The target is the RNA polymerase sigma factor 70 region 4 type 2 domain-containing protein, from Bacteria.

Target sequence: MSAVAREIPVDPDHLARRPASEAQRSEKQEAIVDAVEELPELERSVVELLIWGGLTKVEVAEHLGISRSYVHKLWRRARVLLKGQLSDNN

Starting binder sequence: QKFISKKRAKRFLKFLRRLMKKLKKKGKANKKDLRIAKRGIKELENEVKRSPRIDRRLFAAKAAAILAALRGNPKLYKRILRLQAKYKAALNAQ

Predicted starting complex, target first:
């Protein structure tokens, strides 16, 4: 009797997991947006165009009026800064 | 590819609207730049809705110009407007 009731049980974790999972995605997305805002201007532009803009690095270089090799450098610096920022923000 | 999916285009436009609201709330963008961005976003949203195919490069230039306006960068804004004209001319030559 009791074991059967526990096996059927309304699983609040099942229902709450969907809302909690959605809240976790939204929180991560907001943290990334906040971290990007804190980047130096040029690194921020590179990230915004790559991540949300869907541009290639060659196209980012064309839009920003800088070399492709400089875009690569800015992208690498941006990833280091974002990693530090997001780790600190847990 | 030559075209951007509507899903990808809408994602970029959603980001631009979110950024516009954030900058307005923080007082980090002047009224002229916000007006330019709001109109540009609306026009690009309508283009995404009406058009069966969206040229990726031209879309990216239009969206990047909105971003430059939101960031208060008139030199970059003008550069990207020139790129838009170049990409549009290339499309018309096809």
């Amino acid at each position: 009797m009791s074991a059967v009731a526990r096996e059927i049980p309304v699983d609040p974790d099942h229902l709450a997991r969907r809302p909690a999972s959605e809240a976790q995605r939204s929180e991560k997305q907001e943290a990334i947006v906040d971290a990007v805002e804190e980047l130096p201007e040029l690194e921020r532009s590179v990230v915004e165009l790559l991540i949300w803009g869907g541009l290639t690095k060659v196209e980012v270089a064309e839009h920003l009026g800088i070399s492709r090799s400089y875009v690569h450098k800015l992208w690498r610096r941006a990833r280091v800064l974002l990693k530090g920022q997001l780790s600190d923000n847990n | 590819q030559k075209f951007i999916s509507k899903k990808r285009a809408k994602r970029f436009l959603k980001f631009l609207r979110r950024l516009m609201k954030k900058l307005k709330k923080k007082g980090k963008a002047n009224k002229k730049d916000l007006r330019i961005a709001k109109r540009g976003i609306k026009e690009l949203e309508n283009e995404v809705k009406r058009s069966p195919r969206i040229d990726r490069r031209l879309f990216a230039a239009k969206a990047a110009a909105i971003l430059a306006a939101l960031r208060g960068n008139p030199k970059l804004y003008k550069r990207i407007l020139r790129l838009q004209a170049k990409y549009k001319a290339a499309l018309n030559a096809q």

Every structure and every outcome described here came from a computer model; none was measured in a laboratory.

## Mutant 1: R79T

The first replacement, R79T, was made in the starting design, which served as the current lead. The predicted effect was strongly negative, so the lead stayed as it was. Binder R79, on helix 4, had used its side chain to hydrogen-bond to the backbone of target E62 and H63, and it also lay against target G65. With T79, the model did not settle on a pose firm enough to read contacts from. Threonine is much shorter than arginine and carries no charge, so it probably could not replace that reach.

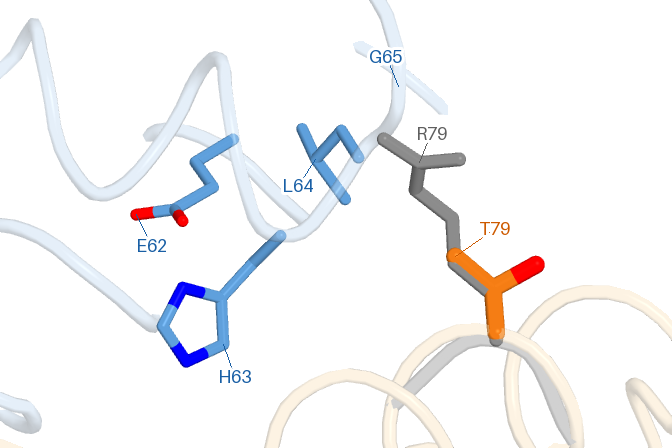
Close-up of R79T laid onto the earlier design's pose, with the old side chain gray, the new one orange and target residues E62, H63, L64 and G65 blue. In every panel, a dashed line is a polar contact in that particular model; the text counts only contacts that most of the models share.

## Mutant 2: L16I

This mutant carried L16I, in the middle of helix 1. Computed binding went up, and L16I became part of the current lead. Neither the old leucine nor the new isoleucine held a lasting contact with the target, so the interface does not explain the gain. The two side chains are equally greasy and differ only in shape, so the benefit may have come from packing within the binder itself.

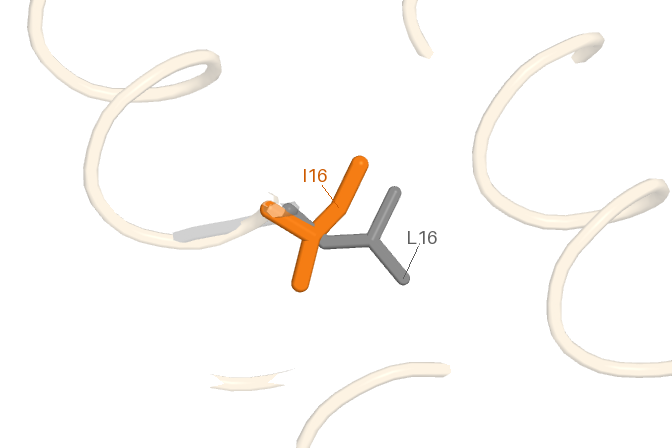
Close-up of L16I, with the old binder laid onto the new pose and no target residue near enough to be drawn.

## Mutant 3: A63I

Next came A63I, on helix 3. Predicted affinity decreased greatly, and the replacement was dropped. A63 had made only a glancing contact with target G53, whereas I63 pressed firmly against it. Elsewhere, binder R11 lost its hydrogen bond to the backbone of target I51, F12 lost its contact with G53, and F15 lost its contact with E48. Binder R57 did gain a contact with E59. The likeliest reading is that the bulkier side chain crowded a tight spot and disturbed its neighbors.

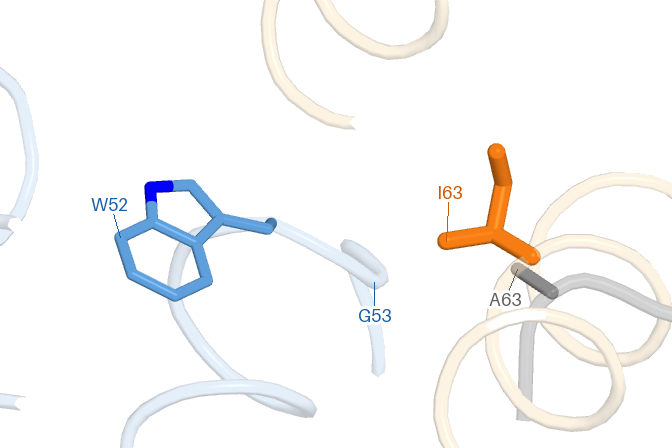
Close-up of A63I beside target residues W52 and G53.

## Mutant 4: R57M

The replacement here was R57M, also on helix 3. The model gave a large predicted loss, and R57 was kept. In the current lead, R57 formed a salt bridge with target E59. Methionine is uncharged and cannot form one, which probably contributed to the loss. The M57 mutant's pose was too uncertain to show what took the salt bridge's place.

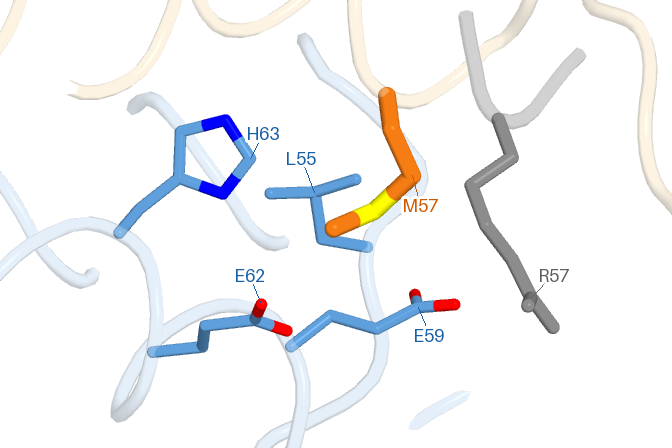
Close-up of R57M beside target residues L55, E59, E62 and H63.

## Mutant 5: N73Y

N73Y changed a loop residue between helices 3 and 4. The predicted effect was negative, though not among the largest, and N73 remained in the lead. On paper the tyrosine did more: N73 had only brushed target E41, while Y73 hydrogen-bonded to E41 and R44 and packed against E41. Binder R8 also gained a hydrogen bond to the backbone of I51, but R57 lost its salt bridge with E59. The contacts give no clear reason for the result, and they show that a longer list of contacts need not mean stronger predicted binding.

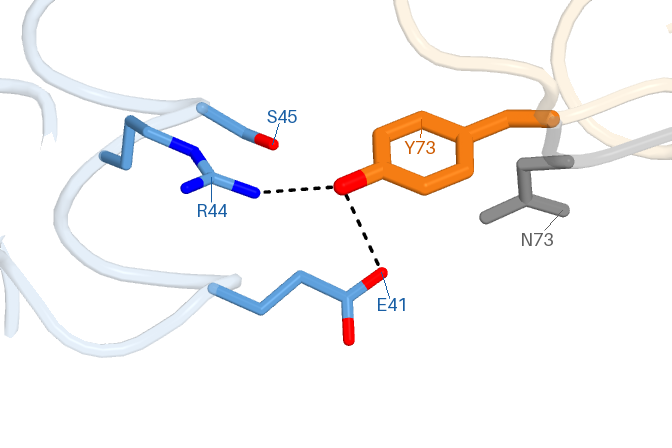
Close-up of N73Y beside target residues E41, R44 and S45.

## Mutant 6: L19I

L19I returned to helix 1, one turn along from position 16. Computed binding went down, and L19 was retained. The leucine had lightly touched target E37 and E48; the isoleucine packed against V33 and E37 instead. Around it, R8 gained contacts with I51 and G54, and R18 gained one with Q29. In exchange, R11 lost its hydrogen bond to the backbone of I51, R57 its salt bridge with E59, and L67 its contact with E48. With gains and losses so mixed, the contacts alone do not settle the cause.

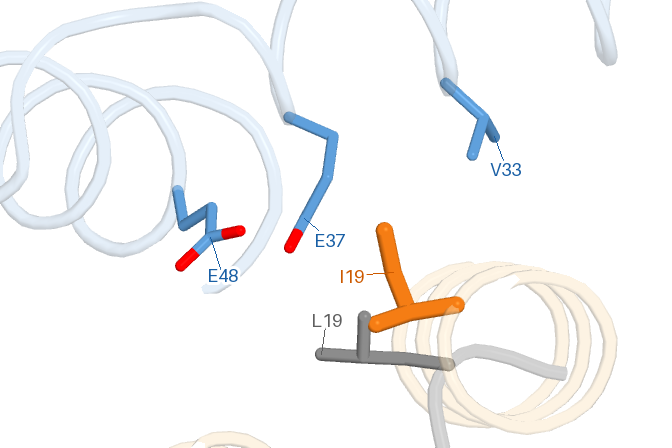
Close-up of L19I beside target residues V33, E37 and E48.

## Mutant 7: A60L

In this mutant the replacement was A60L, on helix 3. It brought a large predicted loss and was not carried forward. Both A60 and L60 packed against target L55, so the greasy contact itself survived. The one recorded loss was farther off, where binder Y87 no longer packed against H63. Leucine is much larger than alanine, and there may simply have been too little room for it.

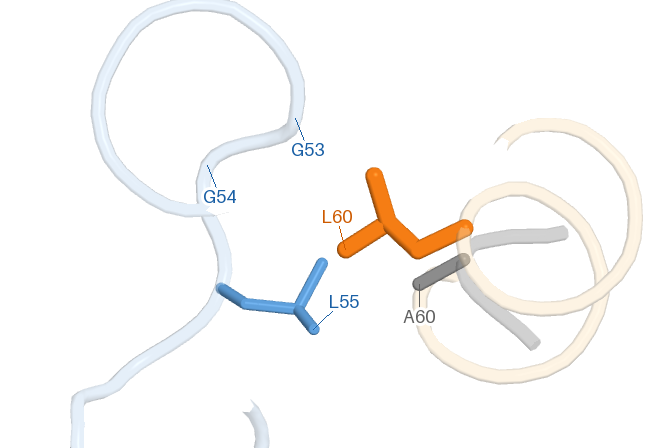
Close-up of A60L beside target residues G53, G54 and L55.

## Mutant 8: Q1R

Q1R altered the first residue of the binder, in a flexible end. The predicted effect was neutral, and the current lead kept Q1. Neither side chain held a steady contact with the target. An added positive charge probably counts for little where it has no settled partner.

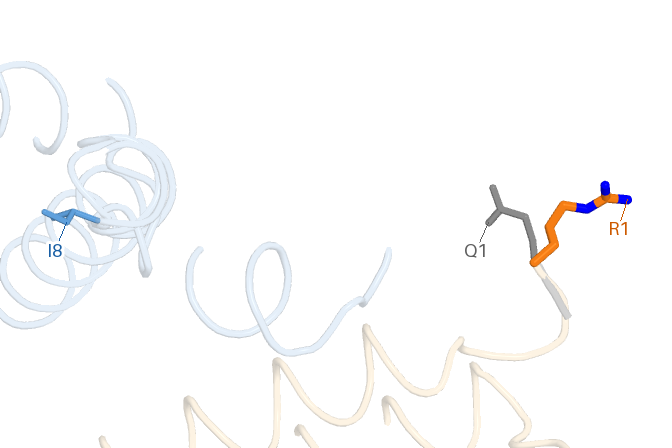
Close-up of Q1R, with target residue I8 drawn.

## Mutant 9: L67F

The replacement L67F fell on helix 3. Predicted affinity decreased sharply, and L67 stayed. The leucine had packed against target E48, but the phenylalanine mutant gave no pose that could be trusted. The flat, bulky ring may have been too large for the space leucine filled.

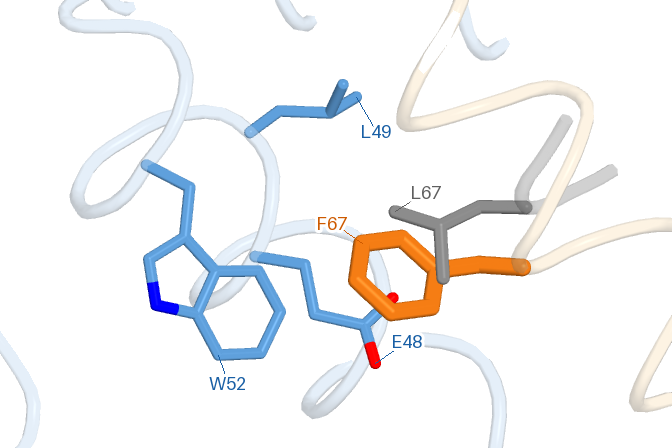
Close-up of L67F beside target residues E48, L49 and W52.

## Mutant 10: L19H

Position 19 was changed again, this time by L19H. The predicted effect was strongly negative, worse than "negative" alone would suggest, and the lead was unchanged. L19 had lightly touched target E37 and E48. No reliable contacts could be read for H19. Histidine is polar, and it probably suited this spot less well than a greasy side chain.

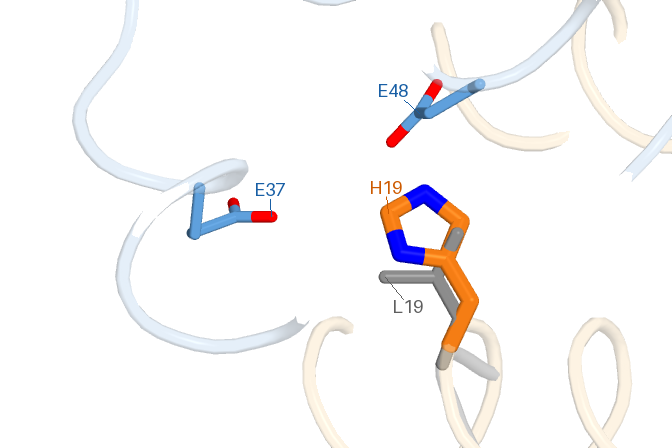
Close-up of L19H laid onto the earlier design's pose, beside target residues E37 and E48.

## Mutant 11: L67M

L67M tested a slimmer, more flexible side chain on helix 3. Computed binding went down by a wide margin, and the leucine was kept once more. M67 still packed against target E48, just as L67 had. R57 gained a contact with E59, while R11 lost its hydrogen bond to the backbone of I51. Since the local contact survived, the contacts do not account for so large a drop.

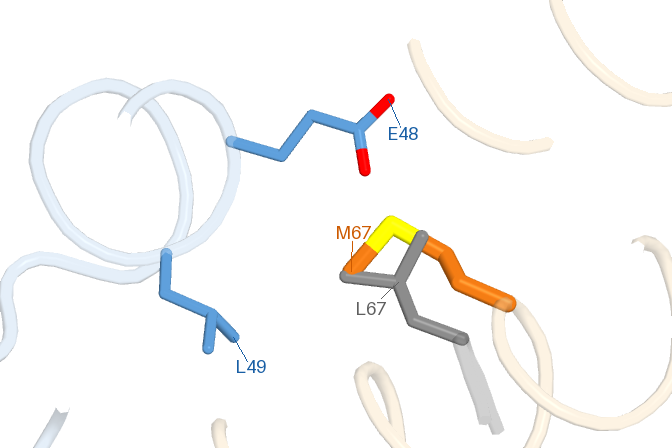
Close-up of L67M beside target residues E48 and L49.

## Mutant 12: F12V

F12V replaced an aromatic residue on helix 1. A large predicted loss followed, and F12 remained. F12 had packed against target W52 and G53, but V12 reached only W52. Nearby, F15 gave up V33 and E48 for P12 and Q29, and R11 exchanged its hydrogen bond to the I51 backbone for a salt bridge with target D13. Valine is smaller and has no ring, so it probably covered this greasy patch less well.

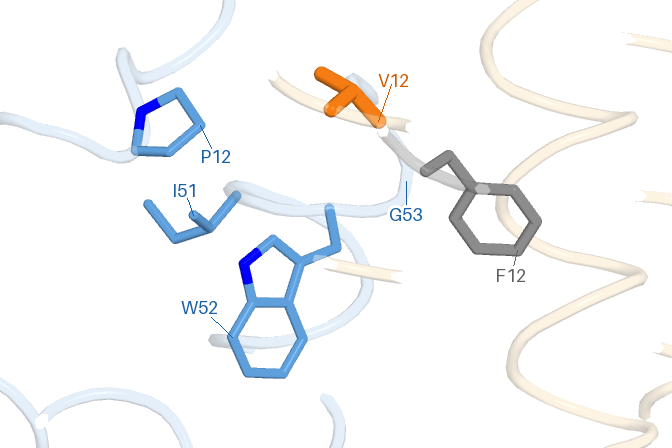
Close-up of F12V beside target residues P12, I51, W52 and G53.

## Mutant 13: R71M

The replacement R71M removed a positive charge from helix 3. The predicted effect was strongly negative, and R71 was retained. R71 had formed salt bridges with target E37 and E48, despite sitting close to the like-charged R44. The model could not place M71 with confidence. Methionine cannot pair with those two acids, which is the likely reason for the loss.

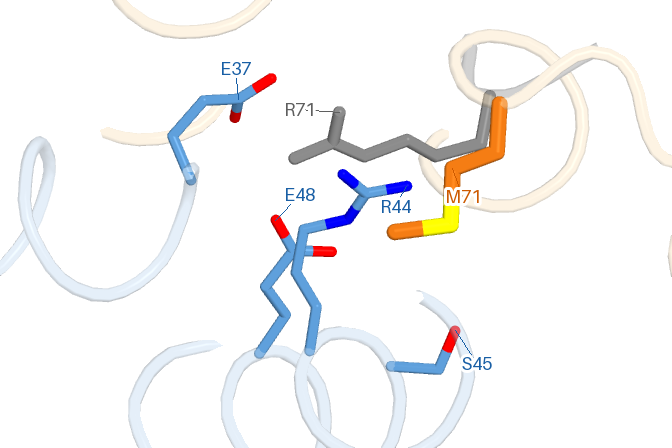
Close-up of R71M laid onto the earlier design's pose, beside target residues E37, R44, S45 and E48.

## Mutant 14: L67I

L67I kept the greasy character and changed only the shape. Even so, predicted affinity decreased greatly, and the lead held. I67 packed against target E48 and also W52, one partner more than L67 had. F12 moved from G53 to I51 and G54, F15 exchanged V33 for Q29, and R11 lost its bond to the I51 backbone. Phenylalanine, methionine and isoleucine had now all done far worse here, which suggests that the spot is sensitive to side-chain shape.

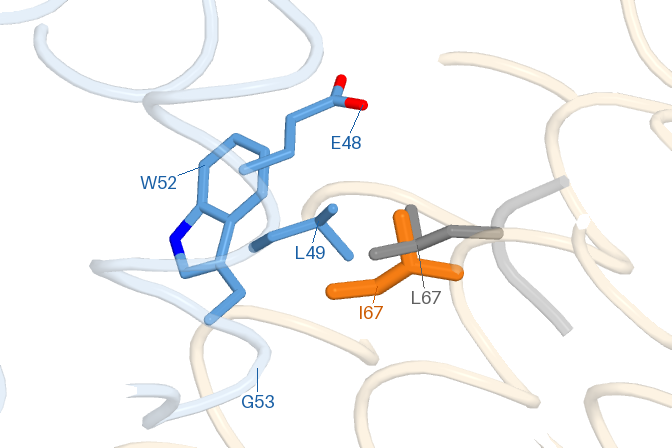
Close-up of L67I beside target residues E48, L49, W52 and G53.

## Mutant 15: L19V

L19V was the third replacement at this helix 1 position. This time there was a predicted gain, and V19 joined I16 in the current lead. V19 only grazed target V33 and E37. The changes elsewhere were the same as those listed for L19I, including the lost R57 salt bridge with E59, so they cannot explain why the two mutants differed. Valine is the smallest of the greasy side chains tried here, and that may have suited the spot.

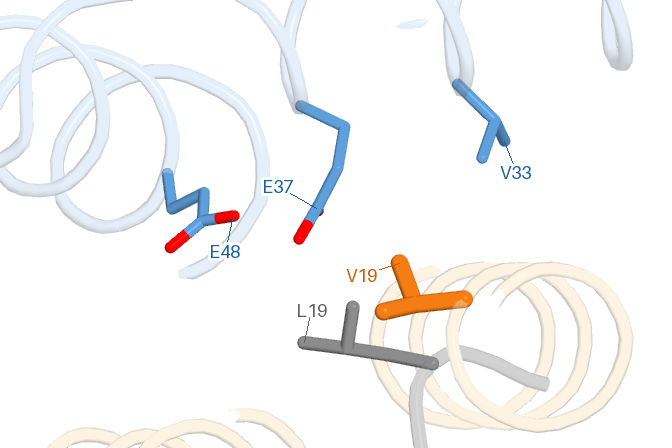
Close-up of L19V beside target residues V33, E37 and E48.

## Mutant 16: A60V

A60V revisited helix 3 with a side chain between alanine and leucine in size. Computed binding was essentially unchanged, so A60 stayed. V60 packed against target G53 as well as L55, L83 gained a contact with E62, and Y87 gained a hydrogen bond to E62. These extras brought no predicted benefit. Together with A60L, the result suggests that modest bulk was tolerated here and larger bulk was not.

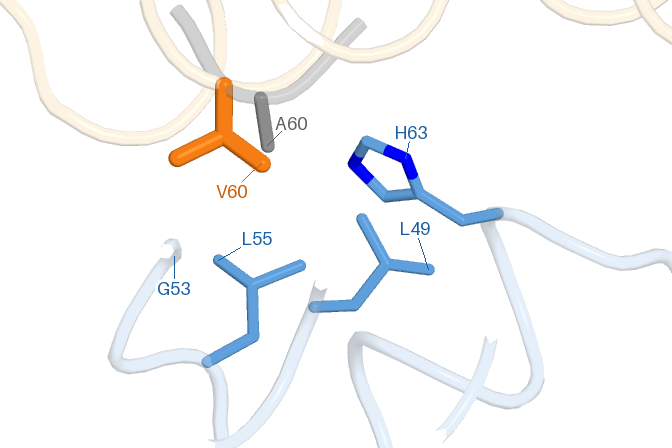
Close-up of A60V beside target residues L49, G53, L55 and H63.

## The final design

The best design overall was the starting binder with two replacements, L16I and L19V. Its predicted gain over the start was large.

Final binder sequence: QKFISKKRAKRFLKFIRRVMKKLKKKGKANKKDLRIAKRGIKELENEVKRSPRIDRRLFAAKAAAILAALRGNPKLYKRILRLQAKYKAALNAQ

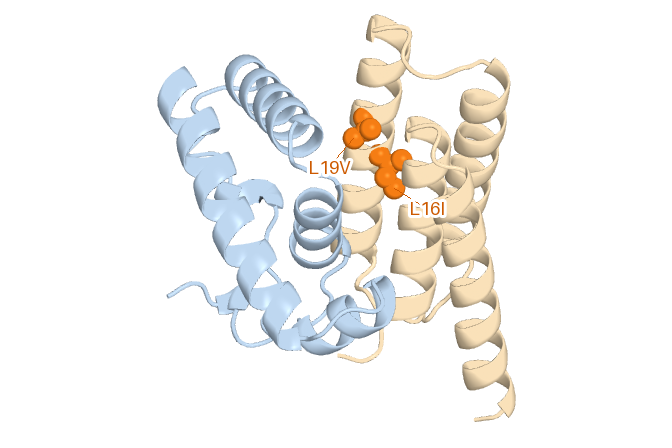
The whole final complex, with the target pale blue, the binder pale orange and the side chains that differ from the start shown as orange spheres.

## What this target wants from a binder

The predictions favored positive charge facing the target's acids. On the binder, R57 and R71 met E59, E62, E37 and E48, and a neutral methionine at either position cost a great deal. K22, R56 and K86 made similar salt bridges in the final model but were never tested. R79 was also favored over threonine, chiefly for its hold on the target's backbone near H63.

Around target W52 and G53, the predictions favored an aromatic side chain at position 12. Position 67 favored leucine over every alternative tried. On helix 3, position 63 favored alanine over isoleucine, and position 60 accepted alanine or valine but not leucine. On helix 1, valine did best at 19, while isoleucine and histidine fell short of leucine. Isoleucine was favored at 16, for reasons the contacts do not show.

What to avoid, on these predictions, is removing a paired arginine, forcing bulk into the tight spots on helix 3, or judging a replacement by its number of contacts. N73Y gained several and still lost ground.